Side-chain substitutions in a minibinder against a Yersinia FaeA-like protein

The binder covers a helical face of the FaeA-like protein from Yersinia, along with the loop leading into it. This surface presents two tyrosines, a leucine and a histidine, together with the positively charged side chains of two arginines and a lysine. The binder is a helical miniprotein of 84 residues. All structures and binding outcomes described here come from computation, and none has been measured.

Target sequence: MVNYTKKISDLLYTHDYLTTAEIAYALNISVYQARYHLLKEYRKGTISMKTTGRGGKVRWSRTIANGDK

Starting binder sequence: MSKEQREIVVLLFEMMFPDVAETDKYPGERARGMSLLSQLVEKTNFTEDMVEALVAKYGKKLEGMSNKQKLDLLAELVKEAPAQ

The predicted pose of the binder on its target:
Amino acid sequence: MVNYTKKISDLLYTHDYLTTAEIAYALNISVYQARYHLLKEYRKGTISMKTTGRGGKVRWSRTIANGDK
Amino acid sequence: MSKEQREIVVLLFEMMFPDVAETDKYPGERARGMSLLSQLVEKTNFTEDMVEALVAKYGKKLEGMSNKQKLDLLAELVKEAPAQ
Repeated sequence: MVNYTKKISDLLYTHDYLTTAEIAYALNISVYQARYHLLKEYRKGTISMKTTGRGGKVRWSRTIANGDK
Repeated sequence: MSKEQREIVVLLFEMMFPDVAETDKYPGERARGMSLLSQLVEKTNFTEDMVEALVAKYGKKLEGMSNKQKLDLLAELVKEAPAQ
């Protein structure tokens, strides 16, 4: 129940480009707890961060594996 | 400071100050936040497991704080942190 790596992976498999707040809501955790785990996954290279370029909220997506588009 | 501690500092900064971390518009807040977090992590020797536990426990409280309040909190913690 506390394996947030798996929970985030599953969430981004079915829903792409979610904000940190949307992920926090889906997992019933604080925005900062969600952001902590998202940043850890980002550093591992399993998810990607995309900004809107307006100083707005970042959106997260899973990194697409080679050989499969 | 160790490579591991430096990574924890960056992780904490990016987690606590997303608006500052994601733009170049707040260079003073960036410099102060990084400096205070570096001092705190070095003095307390936080591990990733300790950070995860603190975020899980206090993350909701952080949602109610402004960047100024977060910086003031860090400054107070650095002053009060015991020497190792």

Substitutions are always in the binder. Each mutant is made from the running best and compared with it, beginning with the starting design.

The first mutant combines L11->Q and L62->V. Binder L11, in helix 1, rests against target Y36, L39, K40 and R43, while L62, in helix 4, touches target Y32. The predicted grip on the target loosens greatly. No reliable bound arrangement emerges. Making one leucine polar and shortening the other probably weakens nonpolar packing, though their effects cannot be separated.

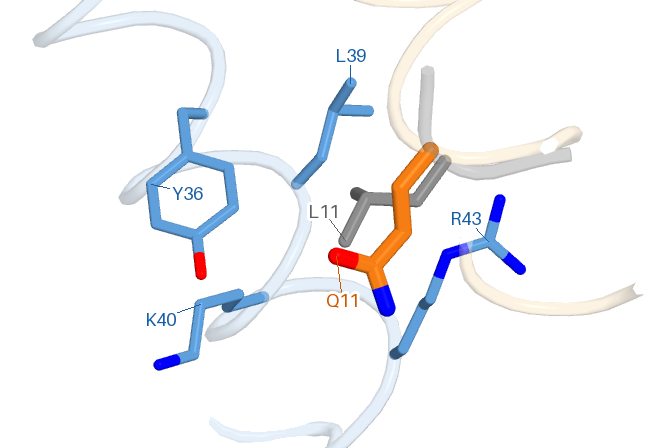
Binder L11->Q beside target Y36, L39, K40 and R43, with the old side chain gray, the new one orange and target residues blue. Throughout, dashed lines are the polar contacts of just the one model drawn; the text goes by what most predictions agree on, which may be fewer bonds.

The next mutant pairs L11->E with M15->K, replacing the same helix 1 leucine and a methionine that lies against target Y32 and Y36. With these substitutions, the binder is expected to bind far less tightly. It cannot be placed with confidence, plausibly because two charges would have to shed water to sit where nonpolar side chains were.

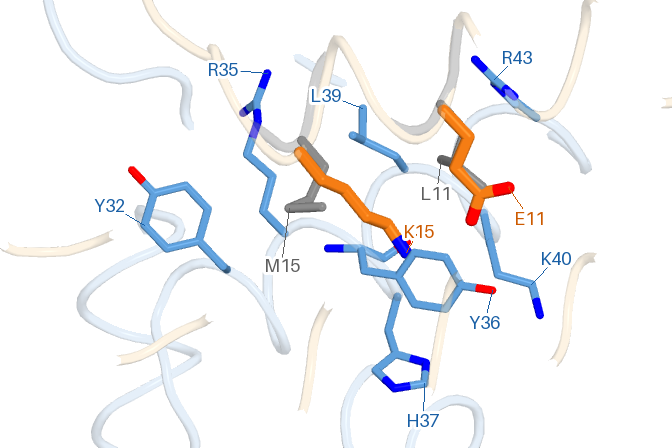
L11->E and M15->K laid onto the earlier design's pose, near target Y32, Y36, L39 and R43.

L62->F puts an aromatic ring in place of the leucine touching target Y32. Edited this way, the binder is predicted to bind about as strongly as before. F62 keeps that contact, while binder E14 loses a backbone hydrogen bond with target R35. The position seems to accept a larger nonpolar group without profiting from it.

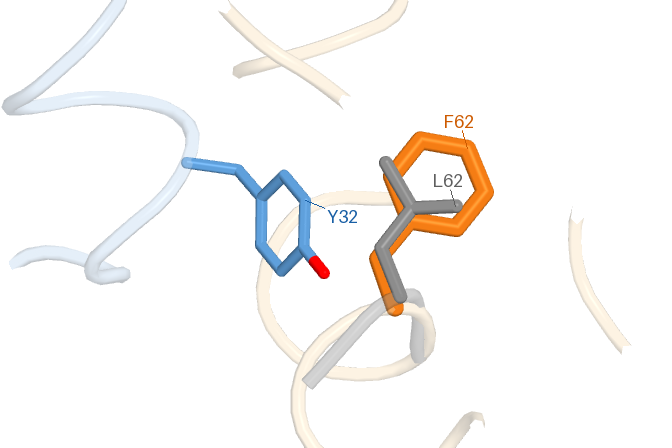
L62->F beside target Y32.

K60->I replaces a helix 4 lysine that leans on target S30. The computed effect on binding is roughly neutral. Isoleucine touches the same serine, suggesting that this contact does not need the lysine's charge.

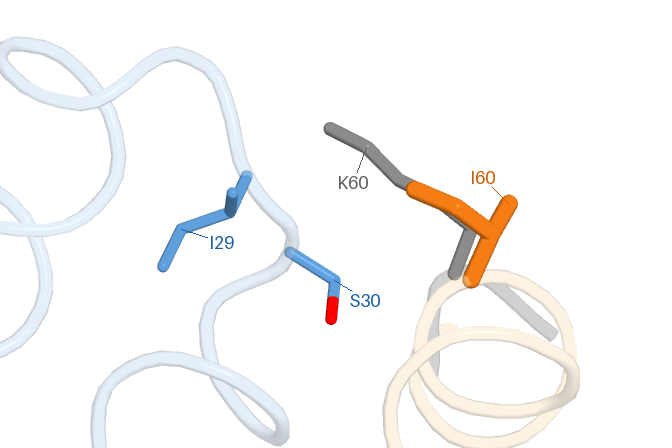
K60->I beside target I29 and S30.

Another mutant carries L11->S, M15->H, E22->D and E63->A. Binder L11 and M15 both meet target Y36, and binder E22, in helix 2, forms a salt bridge with target R35. Binder E63, in helix 4, lies along target S30, V31 and Y32, hydrogen bonding to the V31 backbone. In the prediction, this set falls far short of the running best. There is no dependable complex to inspect. Lost nonpolar surface on helix 1 is a plausible cause, but any of the four changes could contribute.

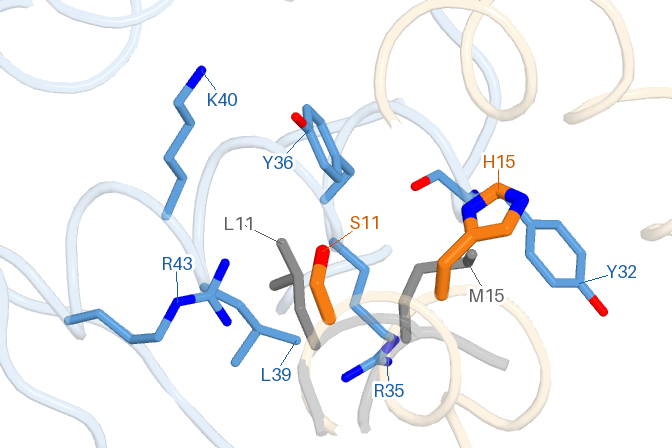
M15->H and L11->S with target Y32, R35, Y36, L39, K40 and R43.

V55->Y and L62->V alter helix 4 where it meets target Q33 and Y32, respectively. The modelled grip of this mutant loosens sharply, and its position on the target is uncertain. Tyrosine may crowd the interface, or the shorter valine may cover target Y32 poorly.

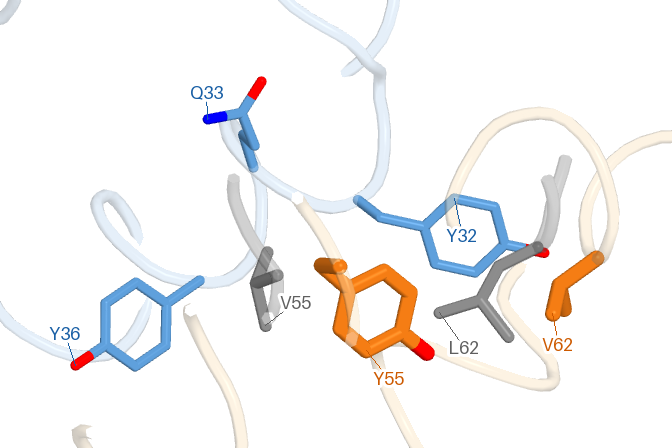
V55->Y and L62->V with target Y32, Q33 and Y36.

E63->D shortens the glutamate that touches target S30, V31 and Y32 and bonds to the V31 backbone. With this substitution, the binder is expected to bind about as tightly as before. D63 touches only target Y32, and binder E14 loses its backbone hydrogen bond with target R35, so the lost contacts appear dispensable.

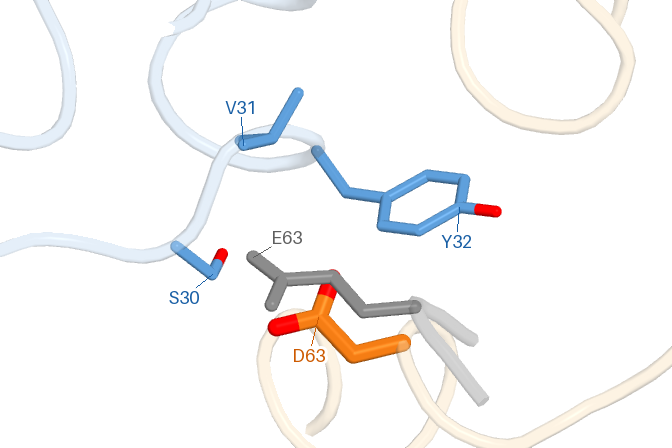
E63->D with target S30, V31 and Y32.

E48->K comes with L62->M. Binder E48, in helix 4, has a salt bridge with target K40 and a backbone hydrogen bond with target Y36, and binder L62 sits against target Y32. So edited, the binder is predicted to bind much less strongly. No trustworthy binding mode is found. A lysine facing target K40 would likely turn attraction into repulsion, although the methionine may also contribute.

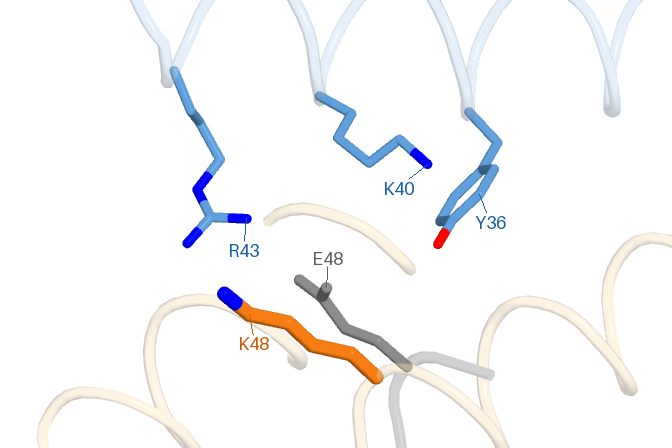
E48->K with target Y36, K40 and R43.

L62->D alone exchanges the leucine at target Y32 for a short acidic residue. The computed effect on binding is strongly negative, and the mutant has no well-defined placement. Since phenylalanine is tolerated here, the likely requirement is a sizeable nonpolar surface against the tyrosine ring.

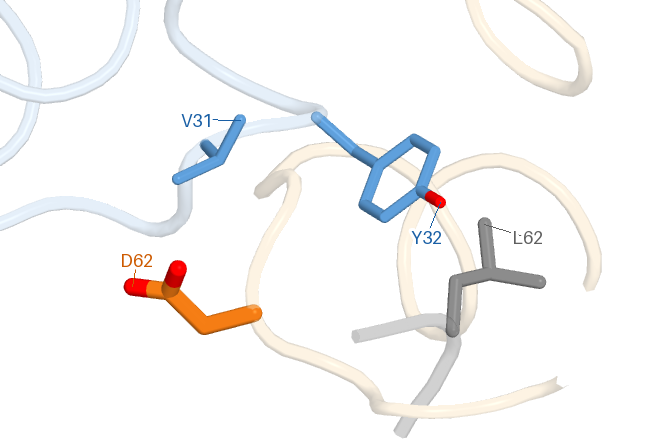
L62->D laid onto the earlier design's pose, beside target V31 and Y32.

V51->F and E52->I replace two helix 4 residues that touch target Y36, with binder E52 also reaching target H37. This pair is predicted to underperform the running best, which is still the starting design. The complex is too uncertain to show new contacts. Added bulk beside the tyrosine or loss of an acid near a basic surface could be responsible.

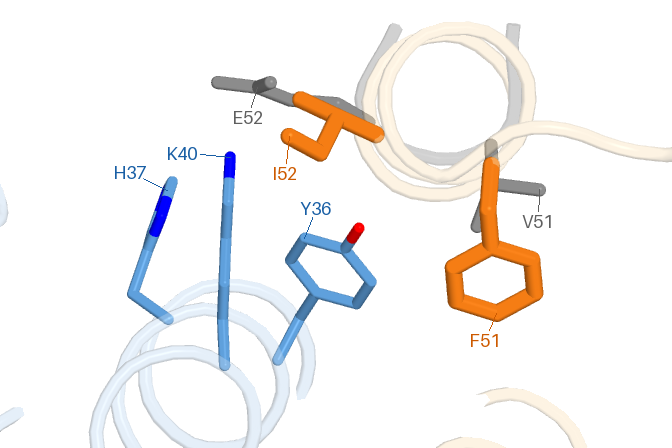
E52->I and V51->F with target Y36, H37 and K40.

V51->S swaps the valine against target Y36 for a smaller, polar residue. The predicted grip tightens greatly, and this mutant becomes the running best. S51 touches target Y36 and hydrogen bonds to it, binder L12 now reaches the same tyrosine, and binder E52 gains a salt bridge with target K40. Binder E14 loses its backbone bond with target R35, and binder E63 its packing against target V31. The smaller side chain may let the helices settle around the tyrosine, perhaps helped by the hydrogen bond.

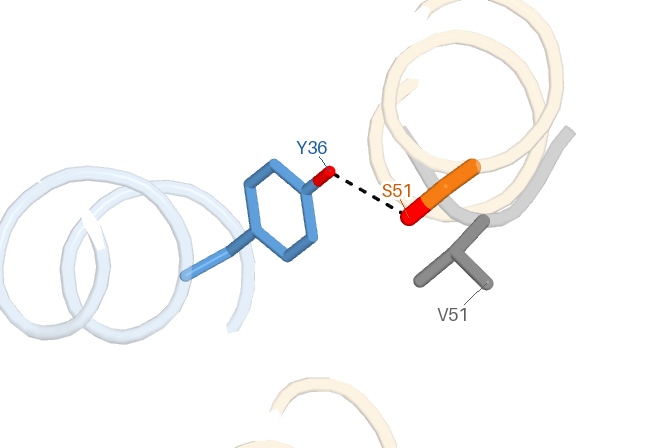
V51->S beside target Y36.

V10->S and K60->R change residues that touch target R43 and S30, respectively. With this pair, the binder is expected to bind more tightly, and both substitutions are carried forward. S10 hydrogen bonds with target R43, including through the backbone, while R60 lies across target I29 and S30, and binder E14 gains contact with target L39. Either end of the site could supply the gain.

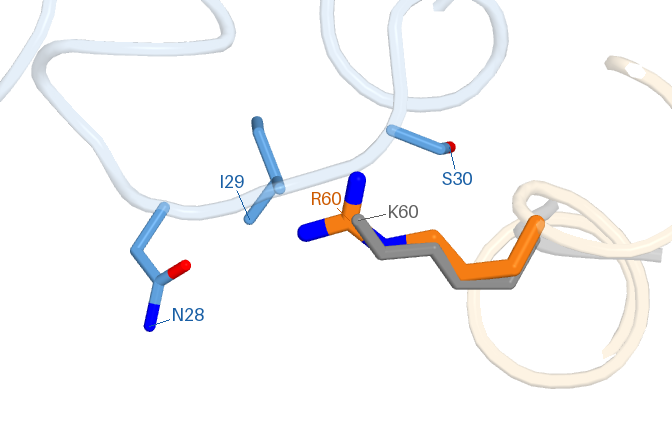
K60->R with target N28, I29 and S30.

The next mutant combines M15->T, T23->S, F46->M and K70->I. Binder M15 touches target Y32 and Y36 and now has a backbone hydrogen bond with target R35. Binder K70, in helix 5, touches and hydrogen bonds to target Y32, while loop residues T23 and F46 make no lasting target contact. Edited this way, the binder is predicted to bind more strongly, and all four substitutions are kept. T15 preserves the methionine's contacts, and I70 rests on target Y32 without the hydrogen bond. Binder E48 and E52 gain backbone hydrogen bonds with target Y36, and binder V55 reaches target Y32. A closer fit around both tyrosines is plausible, but no single change can be credited.

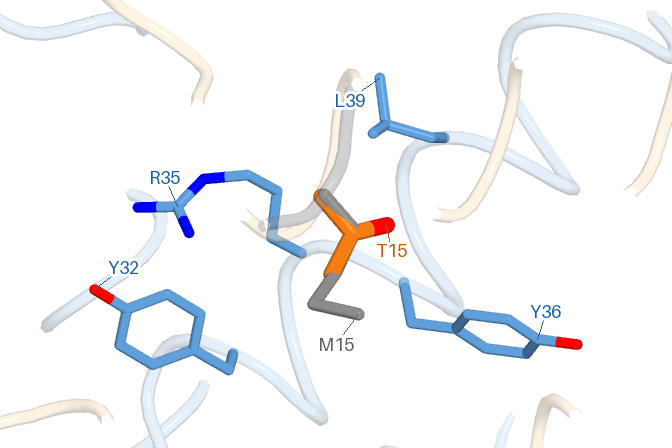
M15->T with target Y32, R35, Y36 and L39.

K3->E, S35->A, S51->A and Q69->E come together. Of these positions, only S51 has a steady contact, its hydrogen bond to target Y36. The computed effect on binding is roughly neutral, so the running best stands. A51 touches the tyrosine, though binder E52 loses its backbone bond there. This suggests that small size matters more than the hydroxyl at position 51.

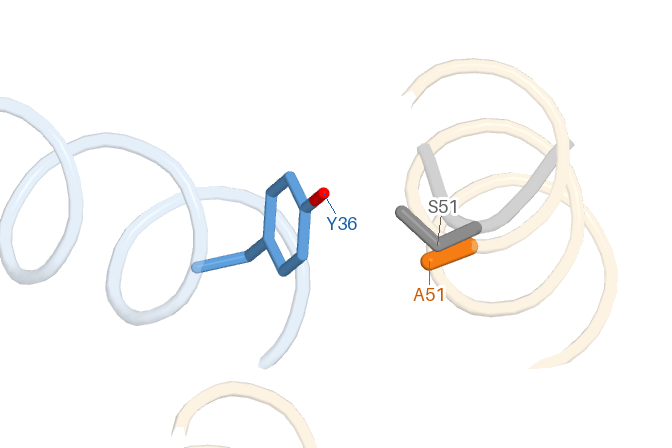
S51->A beside target Y36.

T15->W, M16->F, G59->L and L62->M all lie near target Y32. Binder T15 contacts target Y32, R35 and Y36, binder L62 has packing and a backbone hydrogen bond with target Y32, and binder M16 and G59 only graze the target. This set is predicted to underperform the running best by a wide margin. No convincing complex results, perhaps because the larger side chains leave the tyrosine too little room.

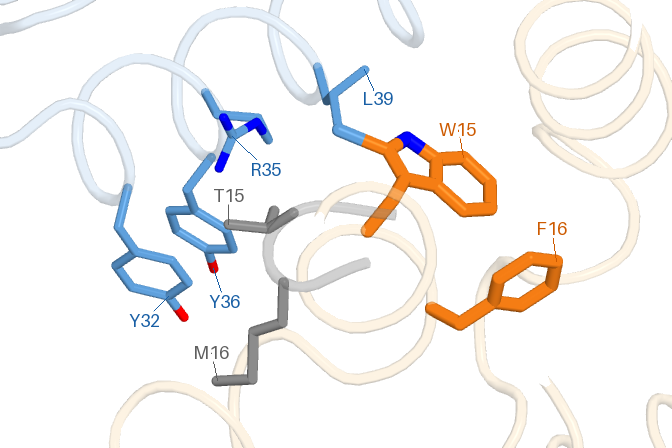
T15->W and M16->F with target Y32, R35, Y36 and L39.

L11->E, E14->Y, R60->Q and E63->T span the site. Binder L11 rests against target Y36, L39, K40 and R43, and binder E14 forms a salt bridge with that arginine. Binder R60 and E63 hydrogen bond to target N28 and the V31 backbone, respectively. The modelled grip loosens. E11 makes its own salt bridge with target R43, but the other three new residues only brush the target. Binder E7 loses its backbone bond with target R43, while binder A56 gains contact with target Q33. The new contacts apparently cannot repay the lost packing and polar bonds.

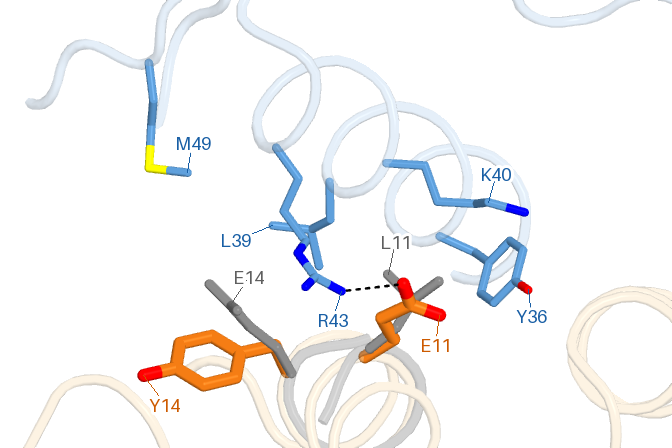
L11->E and E14->Y with target Y36, L39, K40, R43 and M49.

S10->L and S51->F replace the serines that hydrogen bond to target R43 and Y36. With both, the binder is expected to bind less tightly. L10 scarcely reaches the arginine, while F51 lies against the tyrosine. Binder L12 and T15 lose their packing against target Y36 and Y32, respectively, and binder E14 loses its salt bridge with target R43. The extra bulk may hold helix 1 away from the surface.

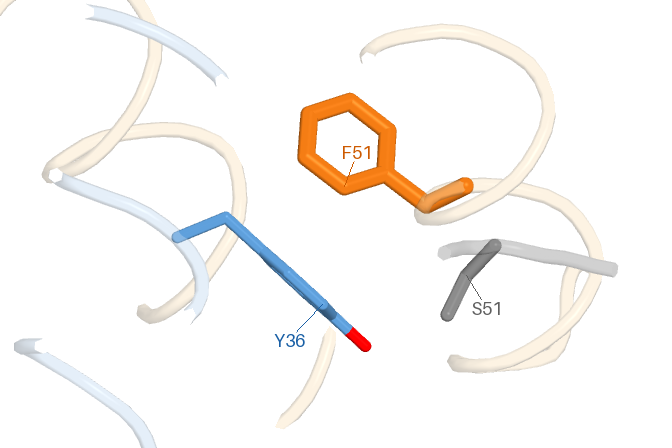
S51->F beside target Y36.

E14->L and E63->W remove the acid paired with target R43 and the one lying along target S30 to Y32. So edited, the binder is predicted to bind far less strongly. It shifts on the target, leaving L14 against target Y32 and W63 without a steady partner. Binder L11 loses contact with target R43, and binder R60 loses its hydrogen bonds to target N28. The lost salt bridge, the bulky tryptophan or both may upset the alignment.

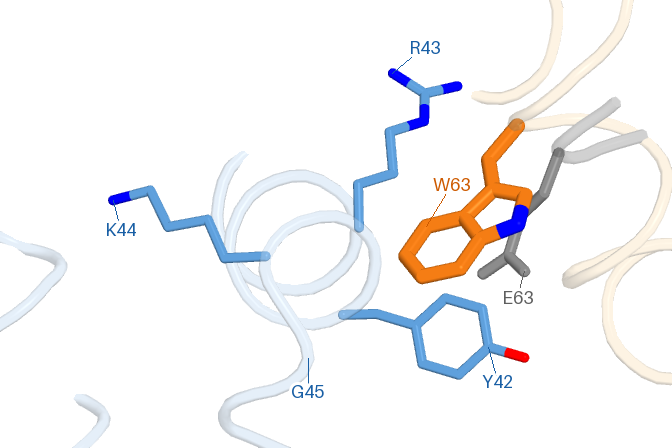
E63->W with the old binder laid onto the mutant's pose, and target Y42, R43, K44 and G45.

E63->D, made now in the current running best, shortens the glutamate that touches target S30 and Y32 and bonds to the target V31 backbone. The computed effect on binding is roughly neutral, and the substitution is not kept. D63 only skims those three residues, again suggesting that the glutamate's reach adds little.

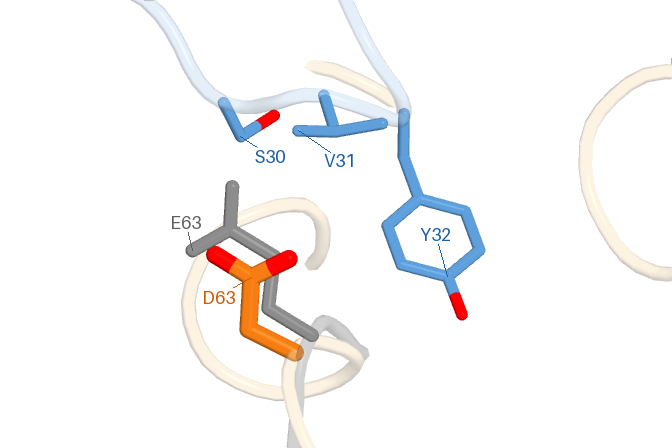
E63->D beside target S30, V31 and Y32.

The best design overall carries V10->S, M15->T, T23->S, F46->M, V51->S, K60->R and K70->I. It is predicted to bind far better than the start, with a confidently modelled interface.

Final binder sequence: MSKEQREIVSLLFETMFPDVAESDKYPGERARGMSLLSQLVEKTNMTEDMSEALVAKYGRKLEGMSNKQILDLLAELVKEAPAQ

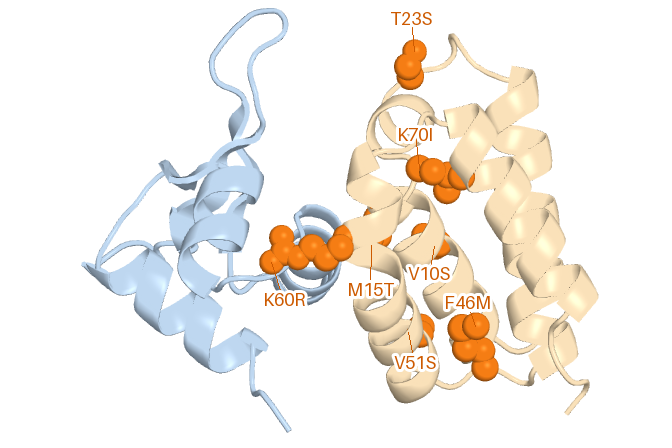
The final complex, with the target pale blue, the binder pale orange and side chains that differ from the start as orange spheres.

The predictions favor a binder that fits closely around target Y32 and Y36. The clearest preferences are a small residue at binder position 51, serine or apparently alanine, and leucine or phenylalanine at 62. Combined substitutions also support leucine at 11 and compact side chains such as T15 and I70. Around this core, the favored design meets target R43 with S10 and E14, target K40 with E48, and the target loop from N28 to S30 with R60. Binder position 63 accepts either acid.

The predictions argue against aspartate at binder position 62. Less certainly, because these changes come in groups, they also disfavor polar residues at 11, lysine or large rings at 15, bulk at 51, a positive charge at 48 and loss of the acid at 14.